Editing a nanobody against a Stage 0 sporulation protein A homolog

The target is the Stage 0 sporulation protein A homolog from Eubacteriales.

Target sequence: MKKILLIDDNDTYTWCLQKYLQHRGYPVKTACTLKEARAAIQEEIPLVVCCDLDLPDGSGMDFLDEVRATDKEMPFILASCHDKDDYEQEAKRRGVTLCMDKMKGLLLQDKLVEYAYRQLSGEKKKTLTGRGFRALSCITD

Starting nanobody, numbered sequentially along the chain: QVQLVETGGGLVQPGGSLRLSCTASGFTFSEYAMTWYRQAPGKQRELVAVIYSGIDLGNYTDSVRGRFTISRDNTKNMVYLQMNSLKPEDTAVYYCNVLGSSSWGQGTQVTVSS

Predicted complex (target, then binder):
């Protein structure tokens, strides 16, 4: 199963969010830098990307550009402790899926699960169309 | 203006128990994952436990797993840390916080000593 990719250099925050997502049944890959994030995407296309705005080796905004150069549809969430008013309009111009406040953890964790579920449901619809119906417990209306 | 007030610390013998409390205000408490951290003298602050919102789930670092229990009461805006089988290495100032926040309260001192 494709993984949720968490890109954040805060080890404690990442650990906590990873444990939540794993509990919800989603495998997680983590990256502490953009260099690691690029390697992770080259290895496997993620289910959802959650990227901190500020990384040790660059901006999550620039990484958004890199992803959007080849994938217009991948769910890409920018998460930051910065006020959204400071960066959200620019991120929208670059094709971000959603901007979230890292401190509002419930909302971010729920959105990650929501987009991961939507991606799996889209893959399931392709499977049902080409291969017949299989019941999945993760489908919601 | 997020406010977090930790209480319940004290002096206890090894093998003893304490229950820490954290009163939260200034935000919609039920929507946030809450944490306990601790800081021993001369060491960096470290995560102890997290309790998520929306589900009955807590997670713990290995050093406290099986001995500590994090819980919350959304009707009182409270987070708790039940600490059992305390060891001298649990001596620290304990802090609660919102997951992802870098703003810290005063904490509460826990001392485990014969």
């Amino acid at each position: 199963m494709k993984k949720i990719l968490l890109i954040d250099d805060n080890d404690t925050y990442t650990w906590c969010l990873q444990k939540y997502l794993q509990h919800r049944g989603y495998p997680v890959k983590t990256a502490c830098t953009l260099k690691e994030a690029r390697a992770a995407i080259q290895e496997e296309i993620p289910l959802v990307v959650c990227c901190d705005l500020d990384l040790p080796d660059g901006s999550g905004m620039d990484f958004l550009d890199e992803v959007r150069a080849t994938d217009k549809e991948m769910p890409f969430i920018l998460a930051s402790c910065h006020d959204k008013d400071d960066y959200e309009q620019e991120a929208k111009r670059r094709g971000v899926t959603l901007c979230m406040d890292k401190m509002k953890g419930l909302l971010l964790q729920d959105k990650l699960v929501e987009y991961a579920y939507r991606q799996l449901s889209g893959e399931k619809k392709k499977t049902l169309t080409g291969r017949g119906f299989r019941a999945l417990s993760c489908i919601t209306d | 203006q997020v406010q977090l007030v930790e209480t319940g610390g004290g002096l206890v013998q090894p093998g003893g128990s304490l229950r820490l409390s954290c009163t939260a205000s200034g935000f919609t408490f039920s929507e946030y994952a809450m944490t306990w951290y601790r800081q021993a003298p001369g060491k960096q602050r470290e995560l102890v436990a997290v309790i998520y919102s929306g589900i009955d789930l807590g997670n713990y670092t290995d050093s406290v797993r099986g001995r500590f229990t994090i819980s919350r009461d959304n009707t009182k805006n409270m987070v708790y840390l039940q600490m059992n089988s305390l060891k001298p290495e649990d001596t620290a100032v304990y802090y609660c916080n919102v997951l992802g926040s870098s703003s810290w309260g005063q904490g509460t001192q826990v001392t485990v000593s014969s």

All structures here, and all verdicts on whether an edit helps, harms or preserves binding, are computed rather than measured.

The first mutant, L99I, is predicted to lower affinity sharply relative to the starting design, which is the reference until a better design replaces it. Binder residue L99, in CDR3, rests against target Y13 and C16. With isoleucine there, the nanobody cannot be placed reliably on the target. The two side chains are equal in size, but isoleucine branches next to the backbone, so the loss probably reflects a poorer fit against the target helix.

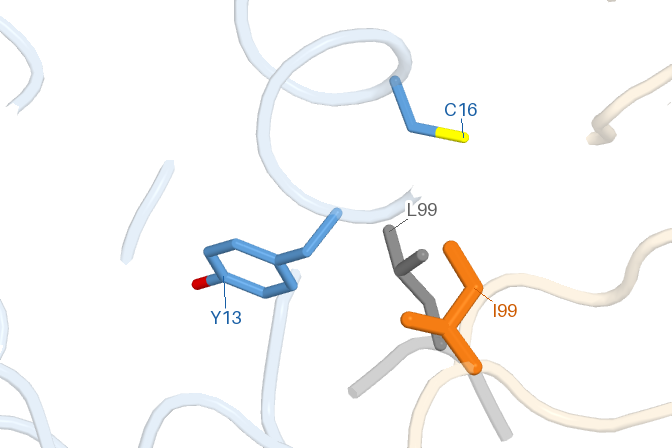
L99I beside target Y13 and C16, with the old side chain in gray, the new one in orange and target residues in blue. Only one of the repeated predictions is pictured each time, with dashes for its possible hydrogen bonds; a bond that most other predictions lack is treated as absent in the text.

If L57R is applied to the binder, binding is expected to fall steeply. In the reference, this CDR2 leucine lies against target H23, whereas the mutant has no dependable binding arrangement. Arginine replaces a compact hydrophobic group with a long, charged one, which may be a poor partner for the histidine ring.

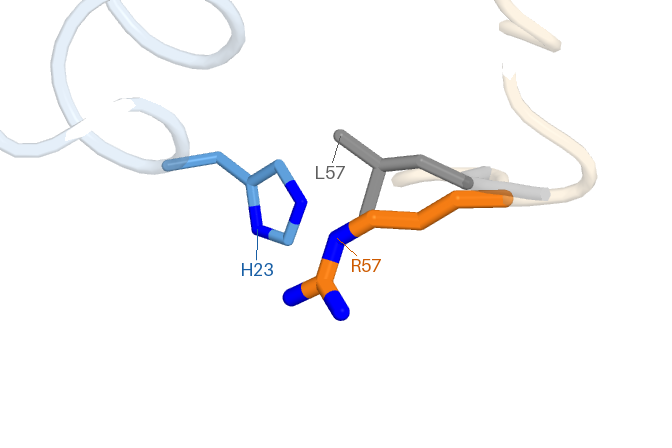
L57R shown with target H23.

Once L57T is introduced, the modelled interaction weakens greatly. The leucine that meets target H23 gives way to a shorter, partly polar residue, and the placement of the binder again becomes uncertain. Threonine is neutral, so charge alone cannot explain the sensitivity of this position.

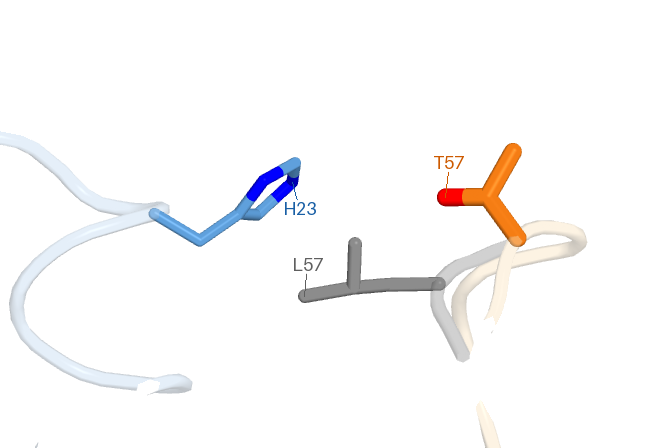
The L57T edit next to target H23.

Following L57V, the nanobody is predicted to bind far less tightly, and no convincing complex emerges. Valine is hydrophobic like leucine, but it is one carbon smaller and branches earlier. Together, the three substitutions suggest that binder position 57 needs enough reach and a suitable shape to cover target H23.

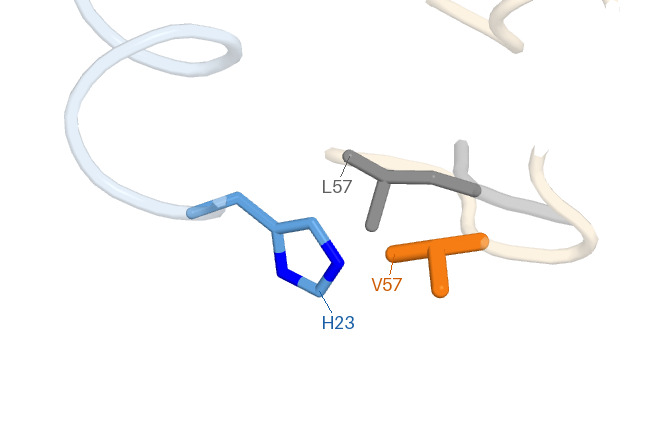
L57V and the neighboring target residue H23.

Mutant Y32E is computed to be strongly affinity-lowering. The reference tyrosine, in CDR1, lies against target M103 and K104 in a loop. Glutamate could in principle pair with the lysine, but the mutant yields no trustworthy structure in which to look for such a pair. Losing the ring, bringing a charge close to the methionine, or both could be responsible.

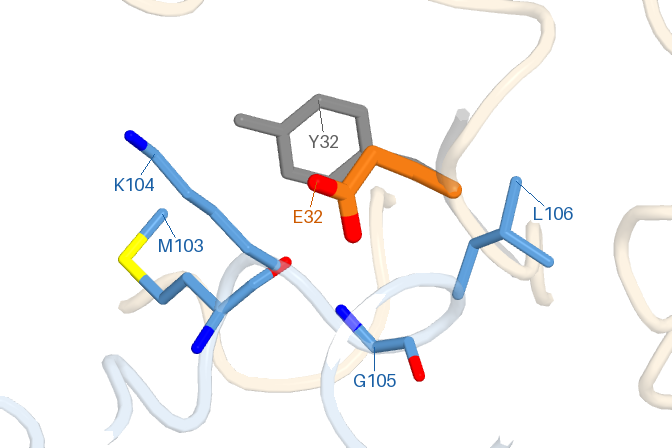
Y32E laid onto the reference pose, with target M103, K104, G105 and L106.

If S53A is applied, predicted binding goes up, and this mutant becomes the reference. Like serine, the CDR2 alanine touches target L106 and forms a hydrogen bond to target Q109 through its own backbone. Nearby, binder I55 loses its packing against target Y20. The contacts do not explain the gain, although a methyl group may suit the neighboring leucine better than a hydroxyl, which is costly to remove from water.

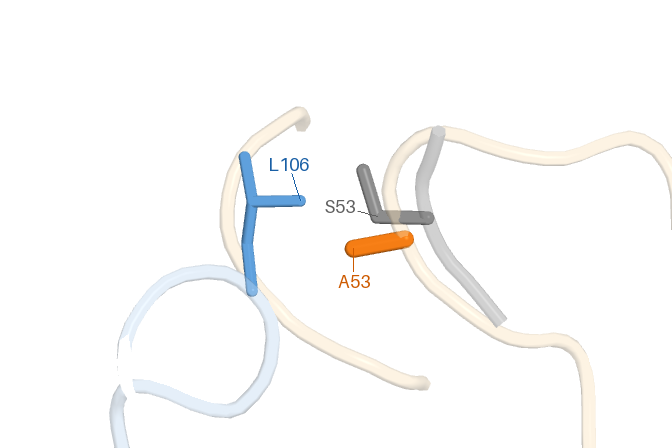
S53A beside target L106.

Once E31V is introduced, the modelled interaction persists essentially unaltered, and the edit is not kept. This CDR1 position makes a backbone-to-backbone hydrogen bond with target L106, which survives the change of side chain. Valine adds a contact with the same leucine, while binder L47 loses one with target C16. The tolerance is consistent with a position that contributes mainly through its backbone.

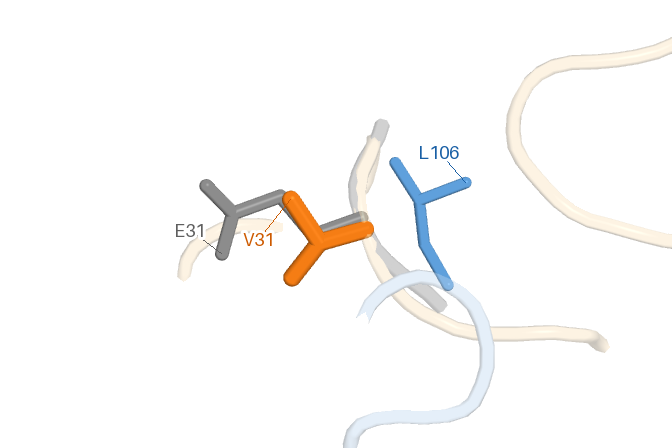
E31V shown with target L106.

Following I55F, the binder is expected to hold the target much less tightly. In the reference, I55 in CDR2 only grazes target Y20 and H23, and the larger phenylalanine makes no consistent contact with the target. Such marginal contacts hardly account for so large a loss. The ring may instead disturb the conformation of CDR2.

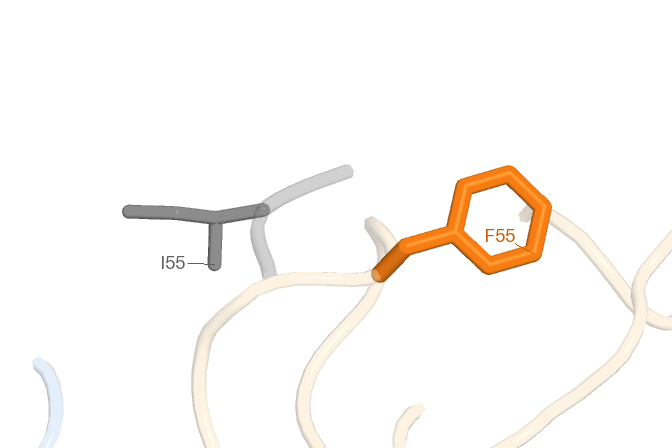
I55F with the old binder laid onto the new pose, where no target residue is near enough to be drawn.

Mutant L99P is predicted to lower affinity. The binder's leucine reaches both Y13 and C16 of the target, whereas proline retains only C16. Proline also restricts the backbone and lacks an amide hydrogen, either of which could alter CDR3. Alongside L99I, this suggests that the particular reach and shape of leucine matter here.

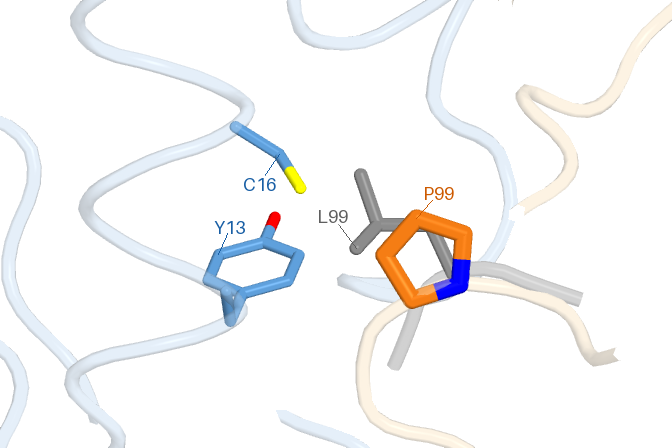
L99P next to target Y13 and C16.

If G100T is applied, computed binding goes down. The CDR3 glycine only brushes target Y13, C81 and M103. Threonine settles against target Y13 and K102, but framework residue L47 of the binder loses its contact with target C16. Added local contact is therefore no guarantee of improvement. A side chain here may shift the binder or disfavor a loop conformation that glycine permits.

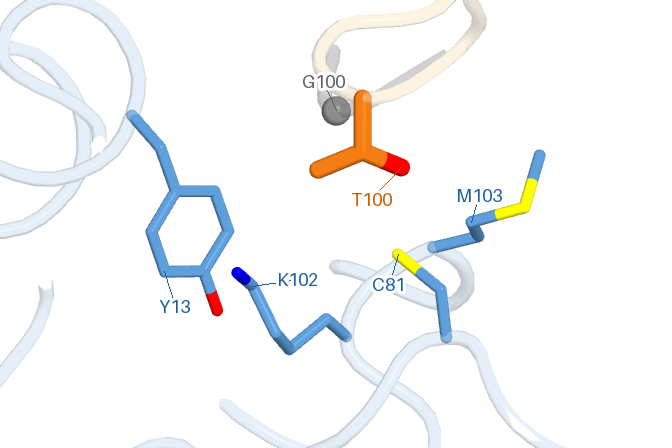
G100T among target Y13, C81, K102 and M103.

Once Y52W is introduced, the predicted interaction weakens severely. Y52 in CDR2 does two jobs in the reference, forming a hydrogen bond to the backbone of target C16 and nestling against both C16 and Y20. The tryptophan mutant has no reliable docked structure. Although still aromatic, tryptophan is bulkier and carries its hydrogen bond donor in a different place, so it probably cannot do both jobs in the same space.

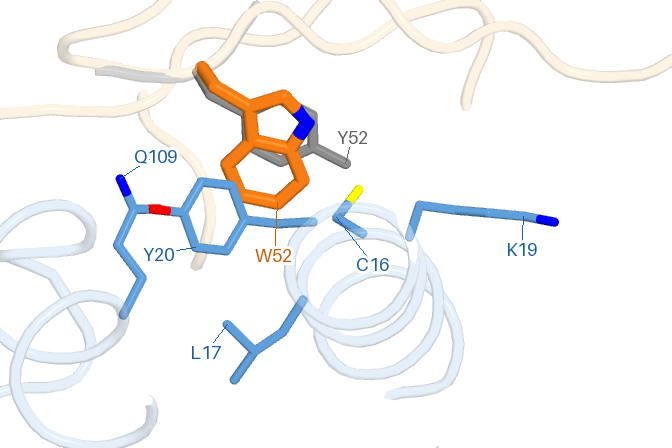
Y52W surrounded by target C16, L17, K19, Y20 and Q109.

Following the paired edits N59W and V98M, the nanobody is predicted to bind far less tightly. In the reference, N59 in CDR2 lies against target W15 and K19, and V98 in CDR3 meets target M103. Both replacements are larger, and the double mutant cannot be positioned with confidence. Crowding is plausible at either site, but the loss cannot be assigned to one edit.

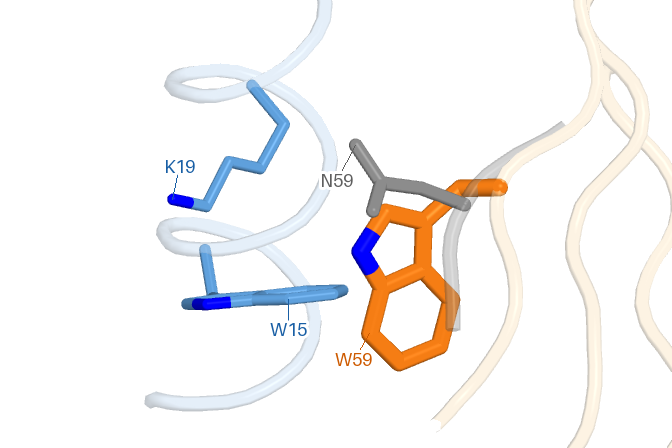
The N59W edit of the double mutant, with target W15 and K19.

Mutant G54K is computed to be affinity-lowering. The CDR2 glycine scarcely reaches target L106, while lysine lies against it and forms a salt bridge with target D110. Elsewhere, binder I55 and S101 gain contacts with target Y20 and M103, respectively, and binder L47 loses target C16. These mostly favorable-looking changes do not explain the result. An exposed salt bridge often contributes little, and it may not repay the cost of replacing a flexible glycine.

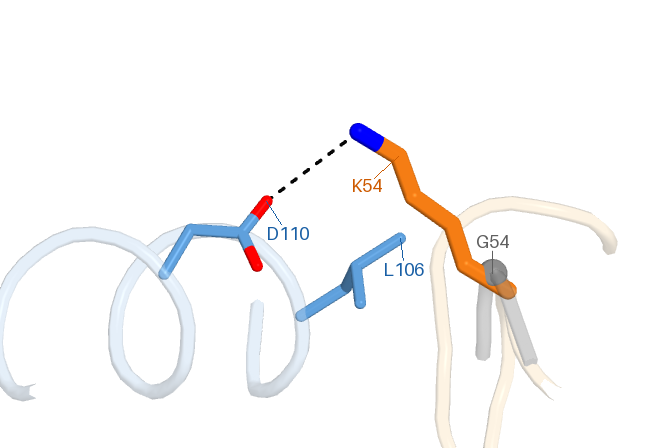
G54K shown with target L106 and D110.

If I55V is applied, binding is expected to stay about flat, and the reference keeps its isoleucine. That CDR2 residue skims target Y20 and H23, and valine retains only a faint contact with Y20. Removing one carbon from a lightly engaged side chain appears to cost little, in contrast to installing the phenylalanine ring.

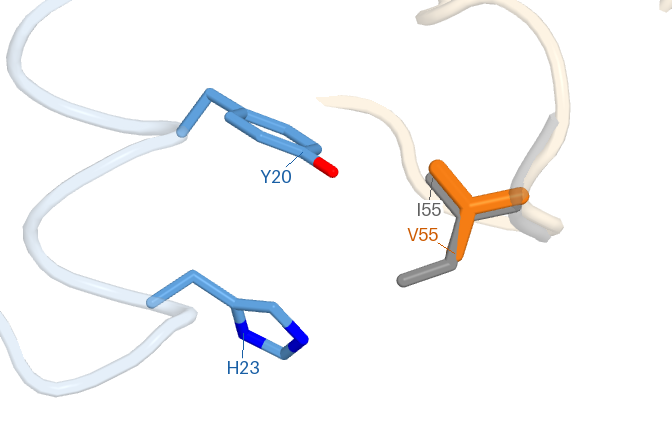
I55V near target Y20 and H23.

Once Y32S and L57Y are introduced together, the modelled interaction strengthens, and both edits join S53A in the new reference. In CDR1, serine exchanges the tyrosine's packing against target M103 and K104 for a hydrogen bond to the M103 backbone. In CDR2, tyrosine takes over the leucine's contact with target H23. Binder E31 also gains packing against target L106, and binder I55 regains it against target Y20.

Neither edit is tested alone, so the credit belongs to the pair. A tyrosine at 57 may offer the histidine a broad, flat surface that arginine, threonine and valine cannot match. The ring at 32 is dispensable in this setting, which hints that the trouble with Y32E lies at least partly in the glutamate itself.

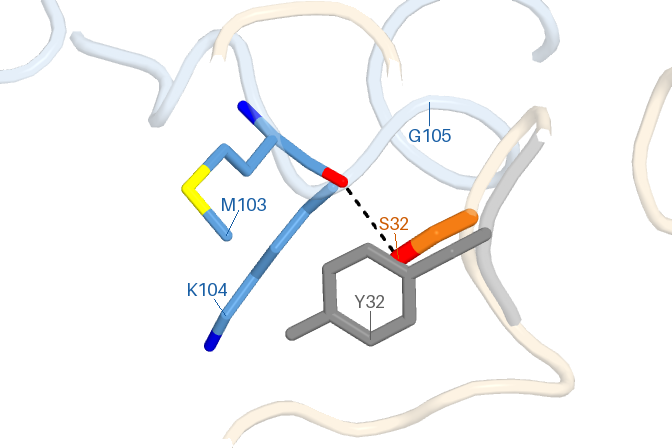
The Y32S edit of the double mutant, with target M103, K104 and G105.

Following A33N, the binder is predicted to hold the target more tightly, and the edit is carried into the reference. Alanine at this CDR1 position has no lasting contact with the target, whereas asparagine forms a hydrogen bond to target Q109. Both partners carry amides that can donate and accept hydrogen bonds. Since this is the only edit, the new bond is the likely source of the gain.

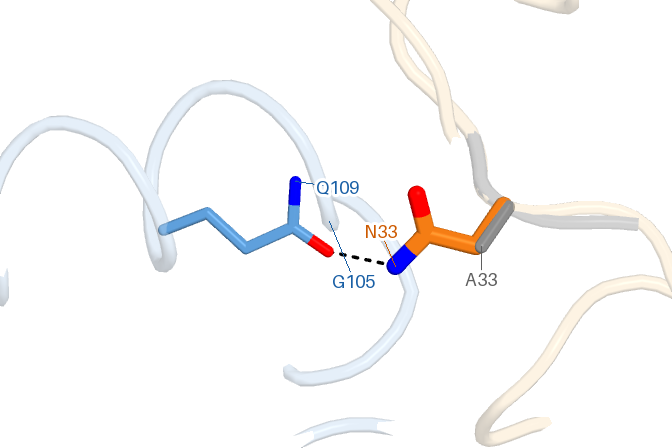
A33N beside target G105 and Q109.

Mutant G54W is predicted to lower affinity. Tryptophan turns the CDR2 glycine's glancing approach to target L106 into direct packing, much as lysine does. Two chemically different side chains thus add contact here and both fare worse. The loop may depend on glycine's small size or backbone freedom, although no small replacement is tested.

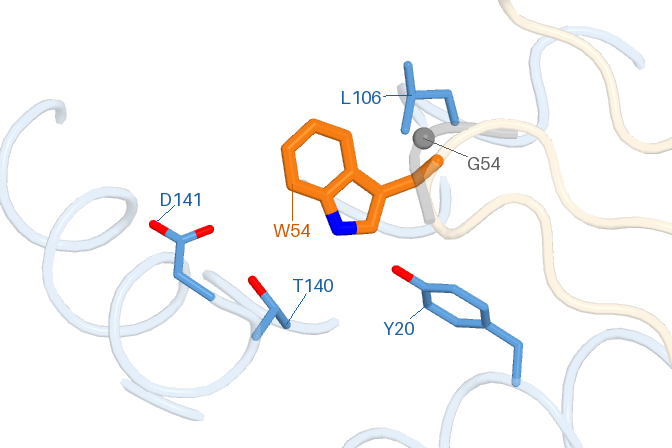
G54W with target Y20, L106, T140 and D141.

If N59V is applied, computed binding stays roughly level, and the reference is unchanged. The CDR2 asparagine now rests against only target W15. Valine touches both W15 and K19, while binder E31 loses its packing against target L106. Position 59 seems to accept either a polar or a nonpolar side chain of modest size.

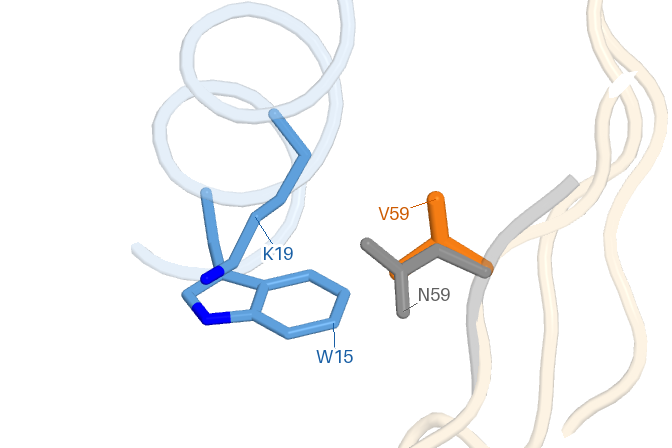
N59V next to target W15 and K19.

The best design overall carries Y32S, A33N, S53A and L57Y. It is predicted to bind far better than the starting nanobody, and its interface is modelled with confidence.

Final sequence: QVQLVETGGGLVQPGGSLRLSCTASGFTFSESNMTWYRQAPGKQRELVAVIYAGIDYGNYTDSVRGRFTISRDNTKNMVYLQMNSLKPEDTAVYYCNVLGSSSWGQGTQVTVSS

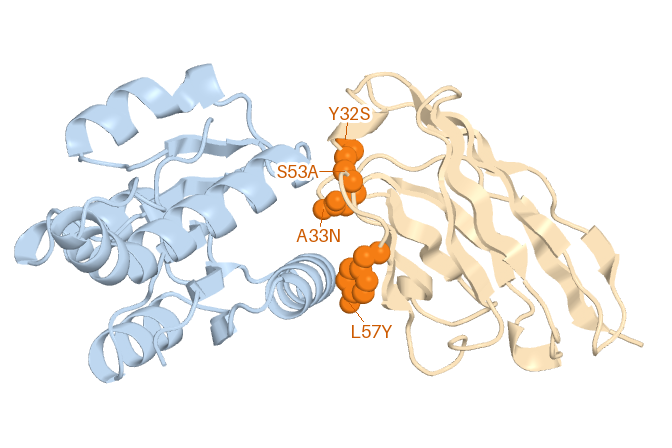
The whole final complex, with the target in pale blue, the binder in pale orange and the side chains that differ from the start as orange spheres.

The predictions favor a binder that covers the target's helical face from T12 to H23 with closely fitting hydrophobic and aromatic side chains. Leucine is preferred at binder position 99, against target Y13 and C16, and tyrosine at 52, where it combines packing with a hydrogen bond to the target backbone. Position 57 suits leucine or tyrosine against target H23, with tyrosine favored as part of the pair with Y32S. Binder Y37, L47 and V50 also cover this face, although no edit tests them.

Along the target's M103 to Q109 stretch, the predictions favor small side chains and well-placed hydrogen bonds. Binder S32 bonds to the backbone of target M103, binder N33 bonds to target Q109, and binder A53 sits against target L106. The backbone at binder position 31 bonds to target G105 and L106, while binder V2, F27, V98 and S101 gather around target M103.

Valine is tolerated at binder positions 31, 55 and 59, with no predicted benefit. The changes to avoid are isoleucine or proline at 99, arginine or short branched residues at 57, glutamate at 32, bulkier aromatics at 52 and 55, and N59W combined with V98M. The predictions also favor keeping glycine at 54 and 100, where every replacement tried adds target contact yet weakens the modelled binding.